Researcher: The target is UPF0200 protein DRO42_00585, from Candidatus Bathyarchaeota archaeon.

Target sequence: MLITGMSGSGKTTLAGYAEEHGYRVTTMGDVIRDLARERGLEPTPSNLGLVAEGIRREGGDAAVARKCIERLRREGAACVVVDGIRSLEEVEAFRDAFSDVMLMAVHASPGTRFRRLRERGRSDDPKRWETFVERDRRELGFGVGSAIAMADHMIVNEGSLQDLKQAFEGLMERLNEE

Starting minibinder: SYFYDKIEEGLEEYFEKNPIEDLEEFKKNAINKALDDYAEENFDEEDEDEFIYKLPSYYKEAEKIFYKVLRKFQ

Structure prediction before any mutation:
């Protein structure tokens, strides 16, 4: 299972529900953190960003996804959720490497995502709408909108945590009947 | 913009505290420090991946600000 969506849509929460159903959860960022550690770098935001940029410069837009695939194959992982898919190139890399790949999108409106991100933040200054819009535009420029549009399934997360859990469980029931 | 103001402030502080011995190394260190401080204030652990993946665009903007600040200290 691959999970995509804009920041604040509820991807991490959905990944938690998948873990409760026996999935192993990994993130694309965890791959970057592991590579930085292997290189002896402190895991500062700029160091992690330089690692991510370097990998993509050498291997293209799906390079981080291919590192994730290598790690999953080495570990013999079977039922996995990959959170943080940001492009169709990444989706295609997983589909080339594994059978039965499902792409899940989690959606929430910008207003809902903004409120959720403000509630999580460590500083009030970063909670301005202008900063939120800038972050969204950078994420969309990376290609996440195309991944969302091409998802196999979509969960709309505008309600409670219970609503999201019910939507996930309903989807799992439908997938098991096939 | 808020980003511009925070980066400029961080860079000015770095210029005041650190001598320029090698401009390219000084630039790299100054920008990384300012960006790390910005990211720590504006992204939590769940959002950090957003900054990591988009670092090139943040760095390009910070680099422009760096050269503006450099002119003030020359």
């Amino acid at each position: 299972m691959l999970i995509t969506g804009m920041s604040g849509s509820g991807k991490t929460t959905l990944a938690g529900y998948a873990e409760e159903h026996g999935y192993r959860v990994t993130t694309m960022g965890d791959v970057i953190r592991d590579l930085a550690r292997e290189r002896g770098l402190e895991p500062t935001p700029s160091n992690l960003g330089l690692v991510a940029e370097g990998i993509r410069r050498e291997g293209g837009d799906a390079a981080v996804a291919r590192k994730c695939i290598e790690r999953l194959r080495r570990e013999g992982a079977a039922c996995v959720v990959v959170d943080g898919i940001r492009s169709l190139e990444e989706v295609e890399a997983f589909r080339d490497a594994f059978s039965d790949v499902m792409l899940m999108a989690v959606h929430a409106s910008p207003g809902t995502r903004f409120r959720r991100l403000r509630e999580r933040g460590r500083s009030d200054d970063p909670k301005r709408w202008e900063t939120f819009v800038e972050r969204d535009r950078r994420e969309l420029g990376f290609g996440v909108g195309s991944a969302i549009a091409m998802a196999d399934h979509m969960i709309v997360n505008e309600g409670s945590l219970q609503d999201l859990k019910q939507a996930f469980e309903g989807l799992m029931e439908r997938l098991n009947e096939e | 913009s808020y980003f511009y103001d925070k980066i400029e402030e961080g860079l000015e502080e770095y210029f005041e505290k650190n001598p320029i011995e090698d401009l390219e190394e000084f630039k790299k260190n100054a920008i990384n420090k300012a960006l790390d401080d910005y990211a720590e204030e504006n992204f939590d652990e769940e959002d950090e991946d957003e900054f990591i993946y988009k670092l090139p665009s943040y760095y390009k903007e910070a680099e422009k600000i760096f050269y503006k600040v450099l002119r003030k200290f020359q």

Modeller: All structures and binding effects discussed here are computed predictions, not experimental measurements.

Researcher: What does the binder change Tyr53Val, in helix 3, do?

Modeller: It is predicted to destabilize the complex greatly. Tyr53 nestles among the target's Met28, Val64, Arg86 and Phe142, a pocket valine is probably too short to fill. The variant has no reliable modelled placement, so the starting sequence remains the working design.

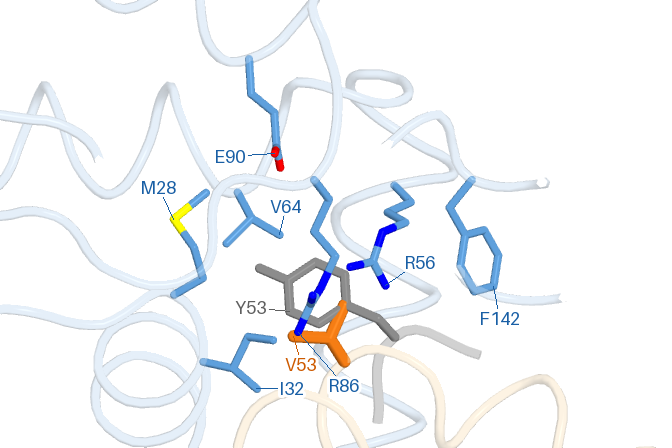
Tyr53Val near Met28, Val64, Arg86 and Phe142, with the old side chain gray, the new orange and target residues blue. Here and below, any dashes link polar atoms that lie close in one sampled model; the description keeps to bonds found in a majority of the models.

Researcher: And Tyr58Ser, further along that helix?

Modeller: This too is predicted to destabilize the complex severely. Tyr58 lies against target Arg138, and serine presumably offers too little surface to replace it, though the variant's binding geometry is uncertain.

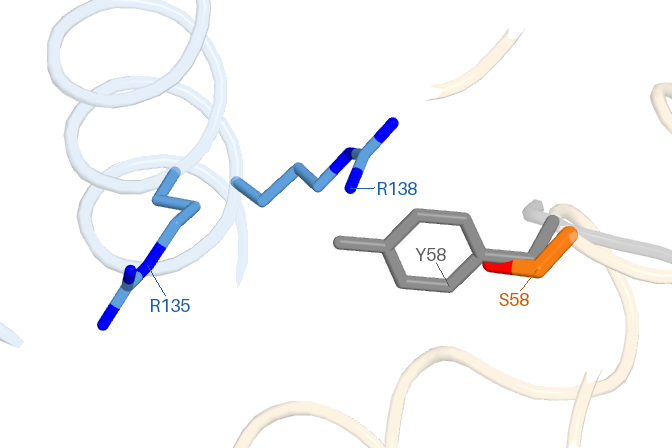
Tyr58Ser with target Arg135 and Arg138.

Researcher: What about Glu40Tyr, in helix 2?

Modeller: It is predicted to stabilize the complex, and enters the working design. Glutamate has no lasting contact with the target, whereas tyrosine meets its Pro45. Aromatic rings pair well with proline, which may explain the gain.

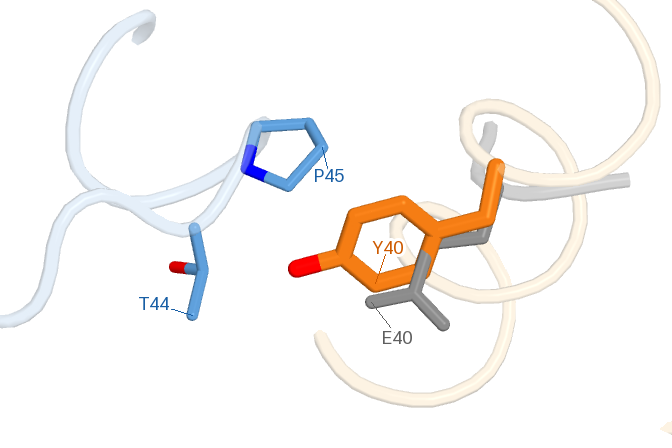
Glu40Tyr with target Thr44 and Pro45.

Researcher: And Tyr40Phe at the same position?

Modeller: Removing the hydroxyl is predicted to destabilize the complex, so tyrosine stays. The ring trades target Pro45 for Arg122, and binder Asp36 loses its hydrogen bonds to target Ser46. The hydroxyl may help orient this stretch.

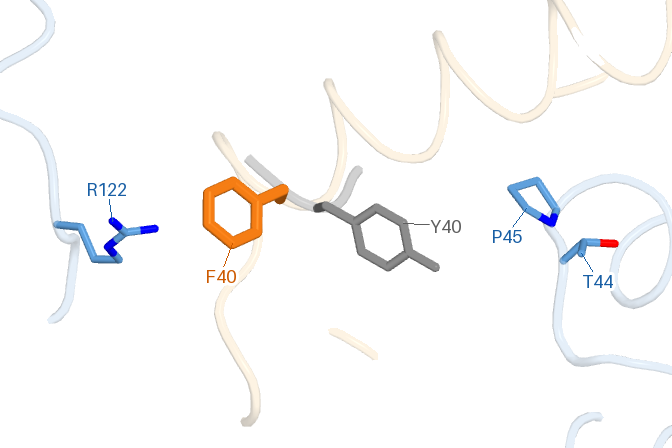
Tyr40Phe with target Thr44, Pro45 and Arg122.

Researcher: How does Lys54Asn fare, in helix 3?

Modeller: Asparagine is predicted to stabilize the complex and is kept. Lysine forms a salt bridge with target Glu139 but sits near positive Arg86. Asparagine hydrogen-bonds to Glu139 and still touches target Arg138, probably relieving the repulsion. Binder Tyr53 also gains a hydrogen bond to target Glu90.

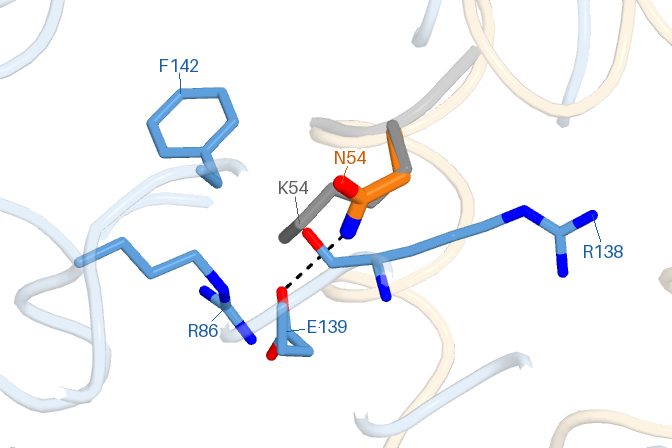
Lys54Asn with target Arg86, Arg138 and Glu139.

Researcher: What happens with Asp36Gln, in helix 2?

Modeller: Predicted stability is about the same, so aspartate stays. Glutamine still touches target Pro45 but drops the hydrogen bonds to Ser46. New contacts, including binder Lys28 against that serine, may compensate.

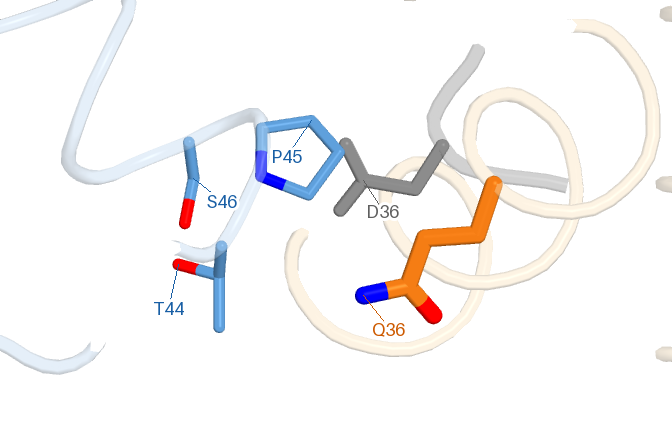
Asp36Gln with target Pro45 and Ser46.

Researcher: The next round is Asp47Ile, early in helix 3.

Modeller: That is predicted to destabilize the complex. Aspartate forms salt bridges with the target's Arg120 and Arg135. Isoleucine instead rests against Leu117 and Arg135, and this nonpolar contact apparently cannot repay the lost charge pairing.

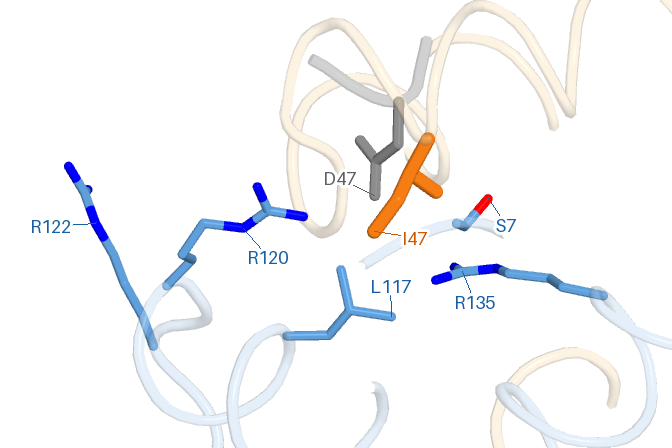
Asp47Ile with target Leu117, Arg120 and Arg135.

Researcher: And Asn32Tyr, in helix 2?

Modeller: The complex is predicted to be about as stable as before, and asparagine remains. Both residues touch target Ser46, and tyrosine also reaches Leu50. Losses elsewhere, including binder Glu50's hydrogen bond to target Ser7, may offset that.

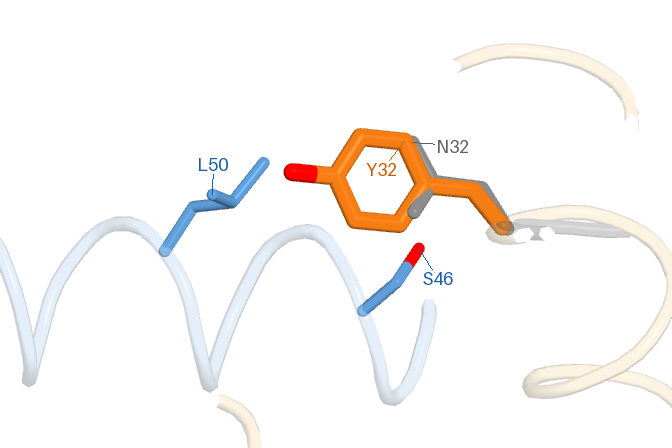
Asn32Tyr with target Ser46 and Leu50.

Researcher: What does Glu46Ser do, near the start of helix 3?

Modeller: It leaves predicted stability essentially unchanged and is not adopted. Serine gives up the salt bridge to target Arg120 and only grazes Thr12. That bridge seems dispensable, perhaps because binder Asp47 also pairs with the arginine.

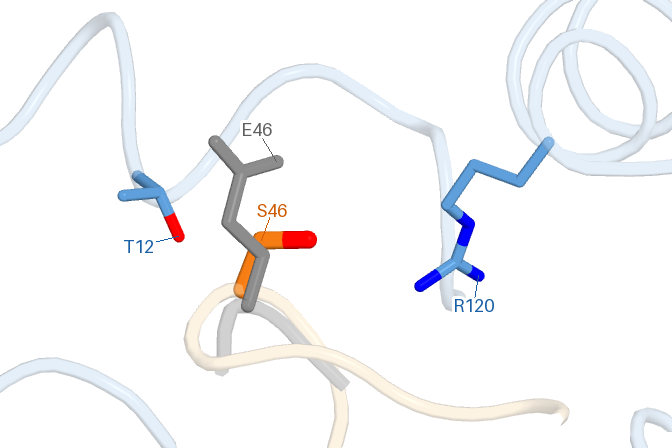
Glu46Ser with target Thr12 and Arg120.

Researcher: What about Tyr58Leu?

Modeller: Leucine is predicted to destabilize the complex greatly, although it touches target Arg138 as tyrosine does. Binder Ile52 and Tyr53 both lose contact with target Ile32. Together with the serine result, this suggests that arginine's flat charged group favors an aromatic partner.

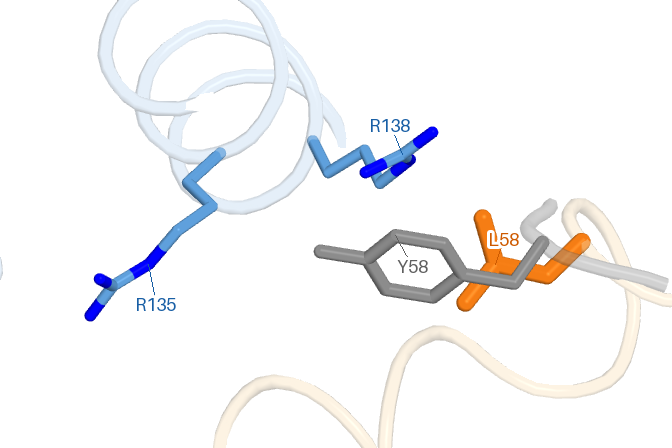
Tyr58Leu with target Arg135 and Arg138.

Researcher: And Asn32Phe?

Modeller: This change is predicted to destabilize the complex. Like tyrosine, phenylalanine adds target Leu50 to the Ser46 contact, so local contacts don't explain the difference. The cost may lie with binder Tyr53, which loses its contact with target Met28 and its hydrogen bond to Glu90.

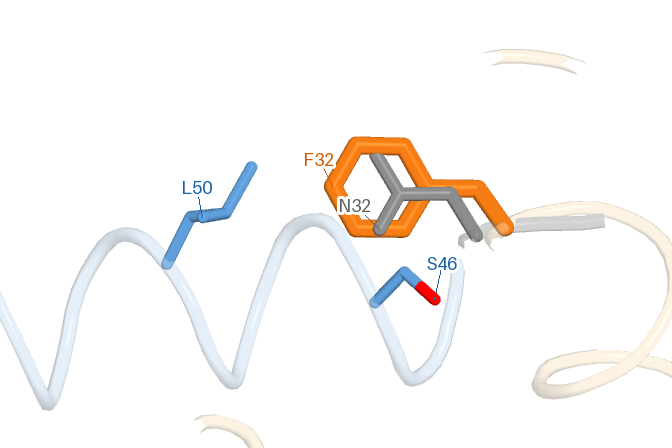
Asn32Phe with target Ser46 and Leu50.

Researcher: How does Glu48Asp fare, in helix 3?

Modeller: It is predicted to destabilize the complex sharply. Either acid pairs with target Arg33, but neighboring binder Asp49 now loses its own bridge to that arginine and its hydrogen bond to target Gly29. The shorter side chain may pull this network out of alignment.

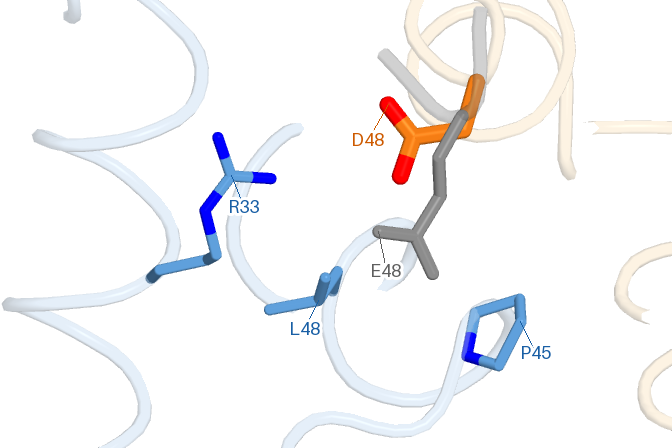
Glu48Asp with target Arg33, Pro45 and Leu48.

Researcher: And Glu50Gln, in the same helix?

Modeller: Little difference in stability is predicted, so glutamate stays. Glutamine exchanges a salt bridge with target Arg135 for hydrogen bonds to it, and loses the bond to Ser7. Removing a negative charge beside target Glu139 plausibly evens the trade.

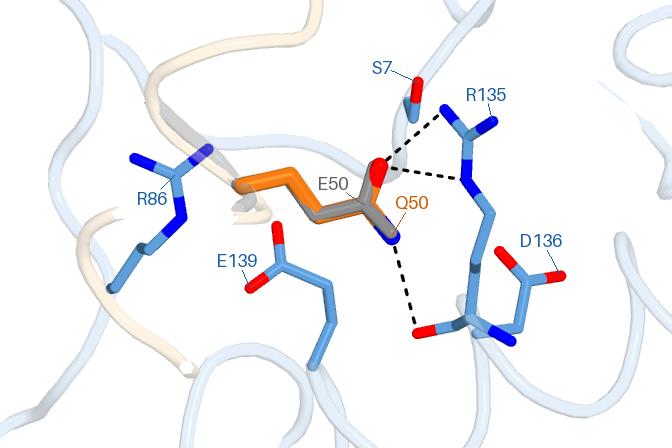
Glu50Gln with target Ser7, Arg135 and Glu139.

Researcher: What comes of Pro56Gly, within helix 3?

Modeller: Glycine is predicted to stabilize the complex and joins the working design. Proline leans on target Glu53 while glycine hardly reaches it, so direct contact doesn't explain the gain. Losing the rigid ring may let the binder settle differently: the backbones of its Tyr2 and Asn42 gain hydrogen bonds to target Glu130 and Arg135, respectively.

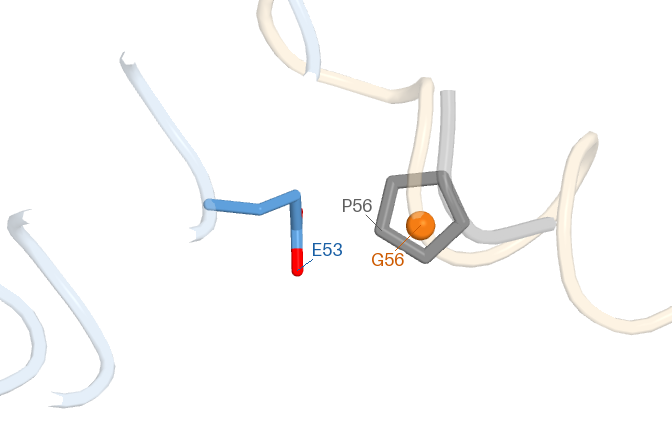
Pro56Gly with target Glu53.

Researcher: What about Tyr53His?

Modeller: Histidine is predicted to destabilize the complex greatly. On the target, it keeps Met28 and Arg86 and hydrogen-bonds to Arg56, but loses Ile32, Val64, Glu90 and Phe142. Like valine, it appears too small for this pocket.

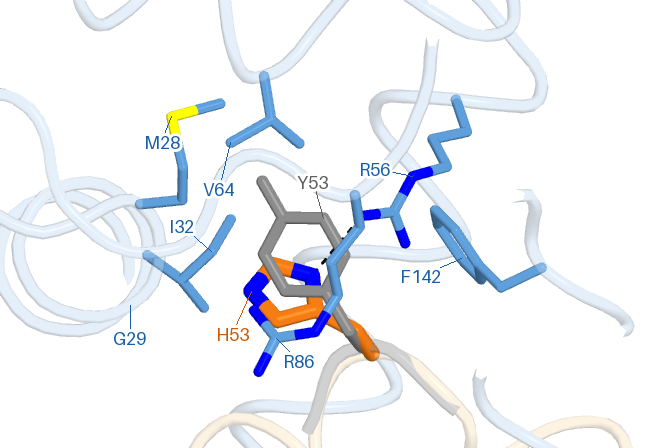
Tyr53His with target Met28, Ile32, Arg56, Val64, Arg86 and Phe142.

Researcher: And Phe51Ile, nearby in helix 3?

Modeller: The swap is predicted to destabilize the complex. Phenylalanine sits against target Pro45, which isoleucine only brushes, again suggesting that this proline suits a broad ring.

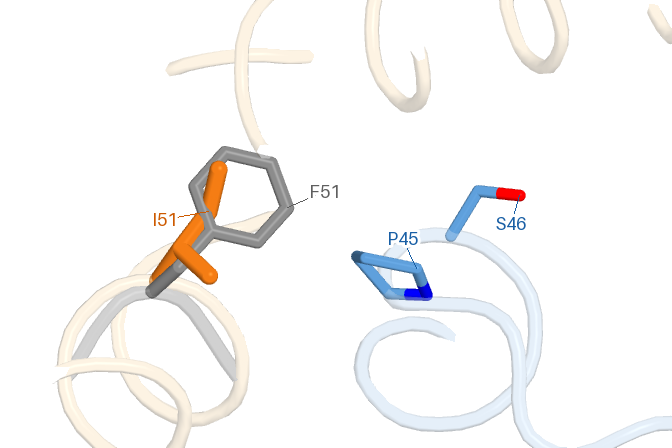
Phe51Ile with target Pro45 and Ser46.

Researcher: How does the round with Asp49Gln go?

Modeller: Glutamine is predicted to destabilize the complex severely. From helix 3, aspartate hydrogen-bonds to the target's Thr27 and Gly29 backbone and pairs with Arg33. Glutamine abandons all of these for target Arg86, so the site probably needs a short, charged side chain.

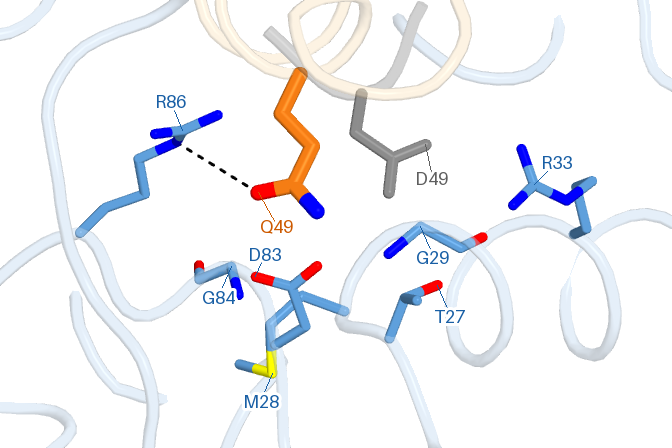
Asp49Gln with target Thr27, Gly29, Arg33 and Arg86.

Researcher: And Tyr2Trp, in helix 1?

Modeller: Tryptophan is predicted to destabilize the complex. Tyrosine touches target Lys127, and its backbone hydrogen-bonds to Glu130. Tryptophan lies against target Asp125 instead, perhaps because its larger ring cannot fit the same way.

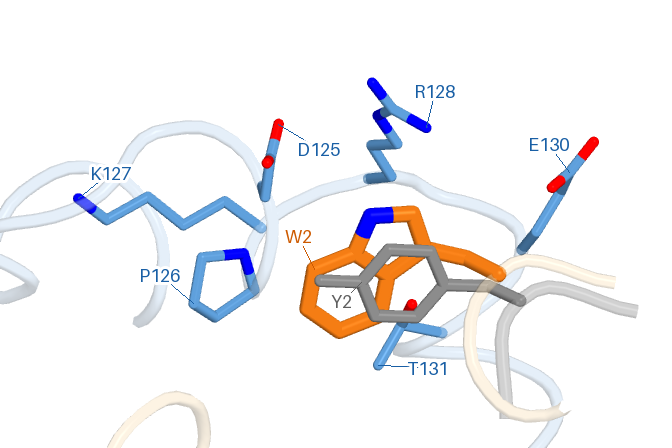
Tyr2Trp with target Asp125, Lys127 and Glu130.

Researcher: Which design comes out best overall?

Modeller: Glu40Tyr/Lys54Asn/Pro56Gly, a combination predicted to stabilize the complex greatly relative to the start.

Final sequence: SYFYDKIEEGLEEYFEKNPIEDLEEFKKNAINKALDDYAYENFDEEDEDEFIYNLGSYYKEAEKIFYKVLRKFQ

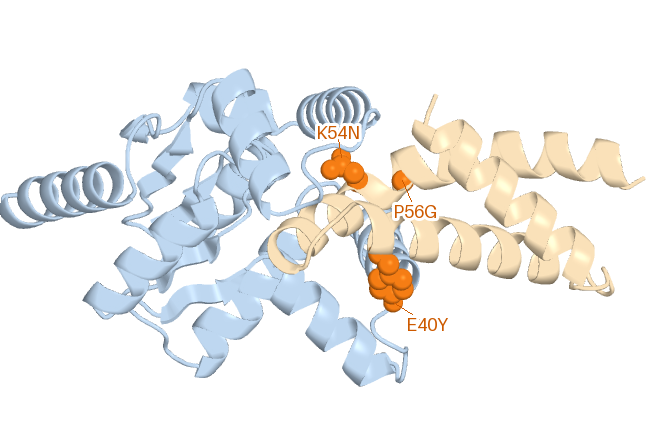
The final complex, with the target pale blue, the binder pale orange and side chains that differ from the start as orange spheres.

Researcher: So what does this target want from a binder?

Modeller: The predictions favor an interface carried by helix 3, combining aromatic rings with precisely placed acids. Binder Tyr53 fills the pocket around target Met28, Ile32, Val64 and Phe142, while binder Tyr58 lies against target Arg138. The binder's Phe51 and Tyr40 flank target Pro45. Among its acids, Asp47 pairs with target Arg120 and Arg135, and Glu48 and Asp49 engage target Arg33.

They also favor neutral asparagine over lysine at binder position 54, glycine over proline at 56, and tyrosine over tryptophan at 2. Positions 36, 46 and 50 tolerate the neutral polar replacements tried. They argue against replacing the rings at 51, 53 and 58 with smaller side chains, removing the charge at 47 or 49, shortening the acid at 48, and placing phenylalanine at 32 or 40.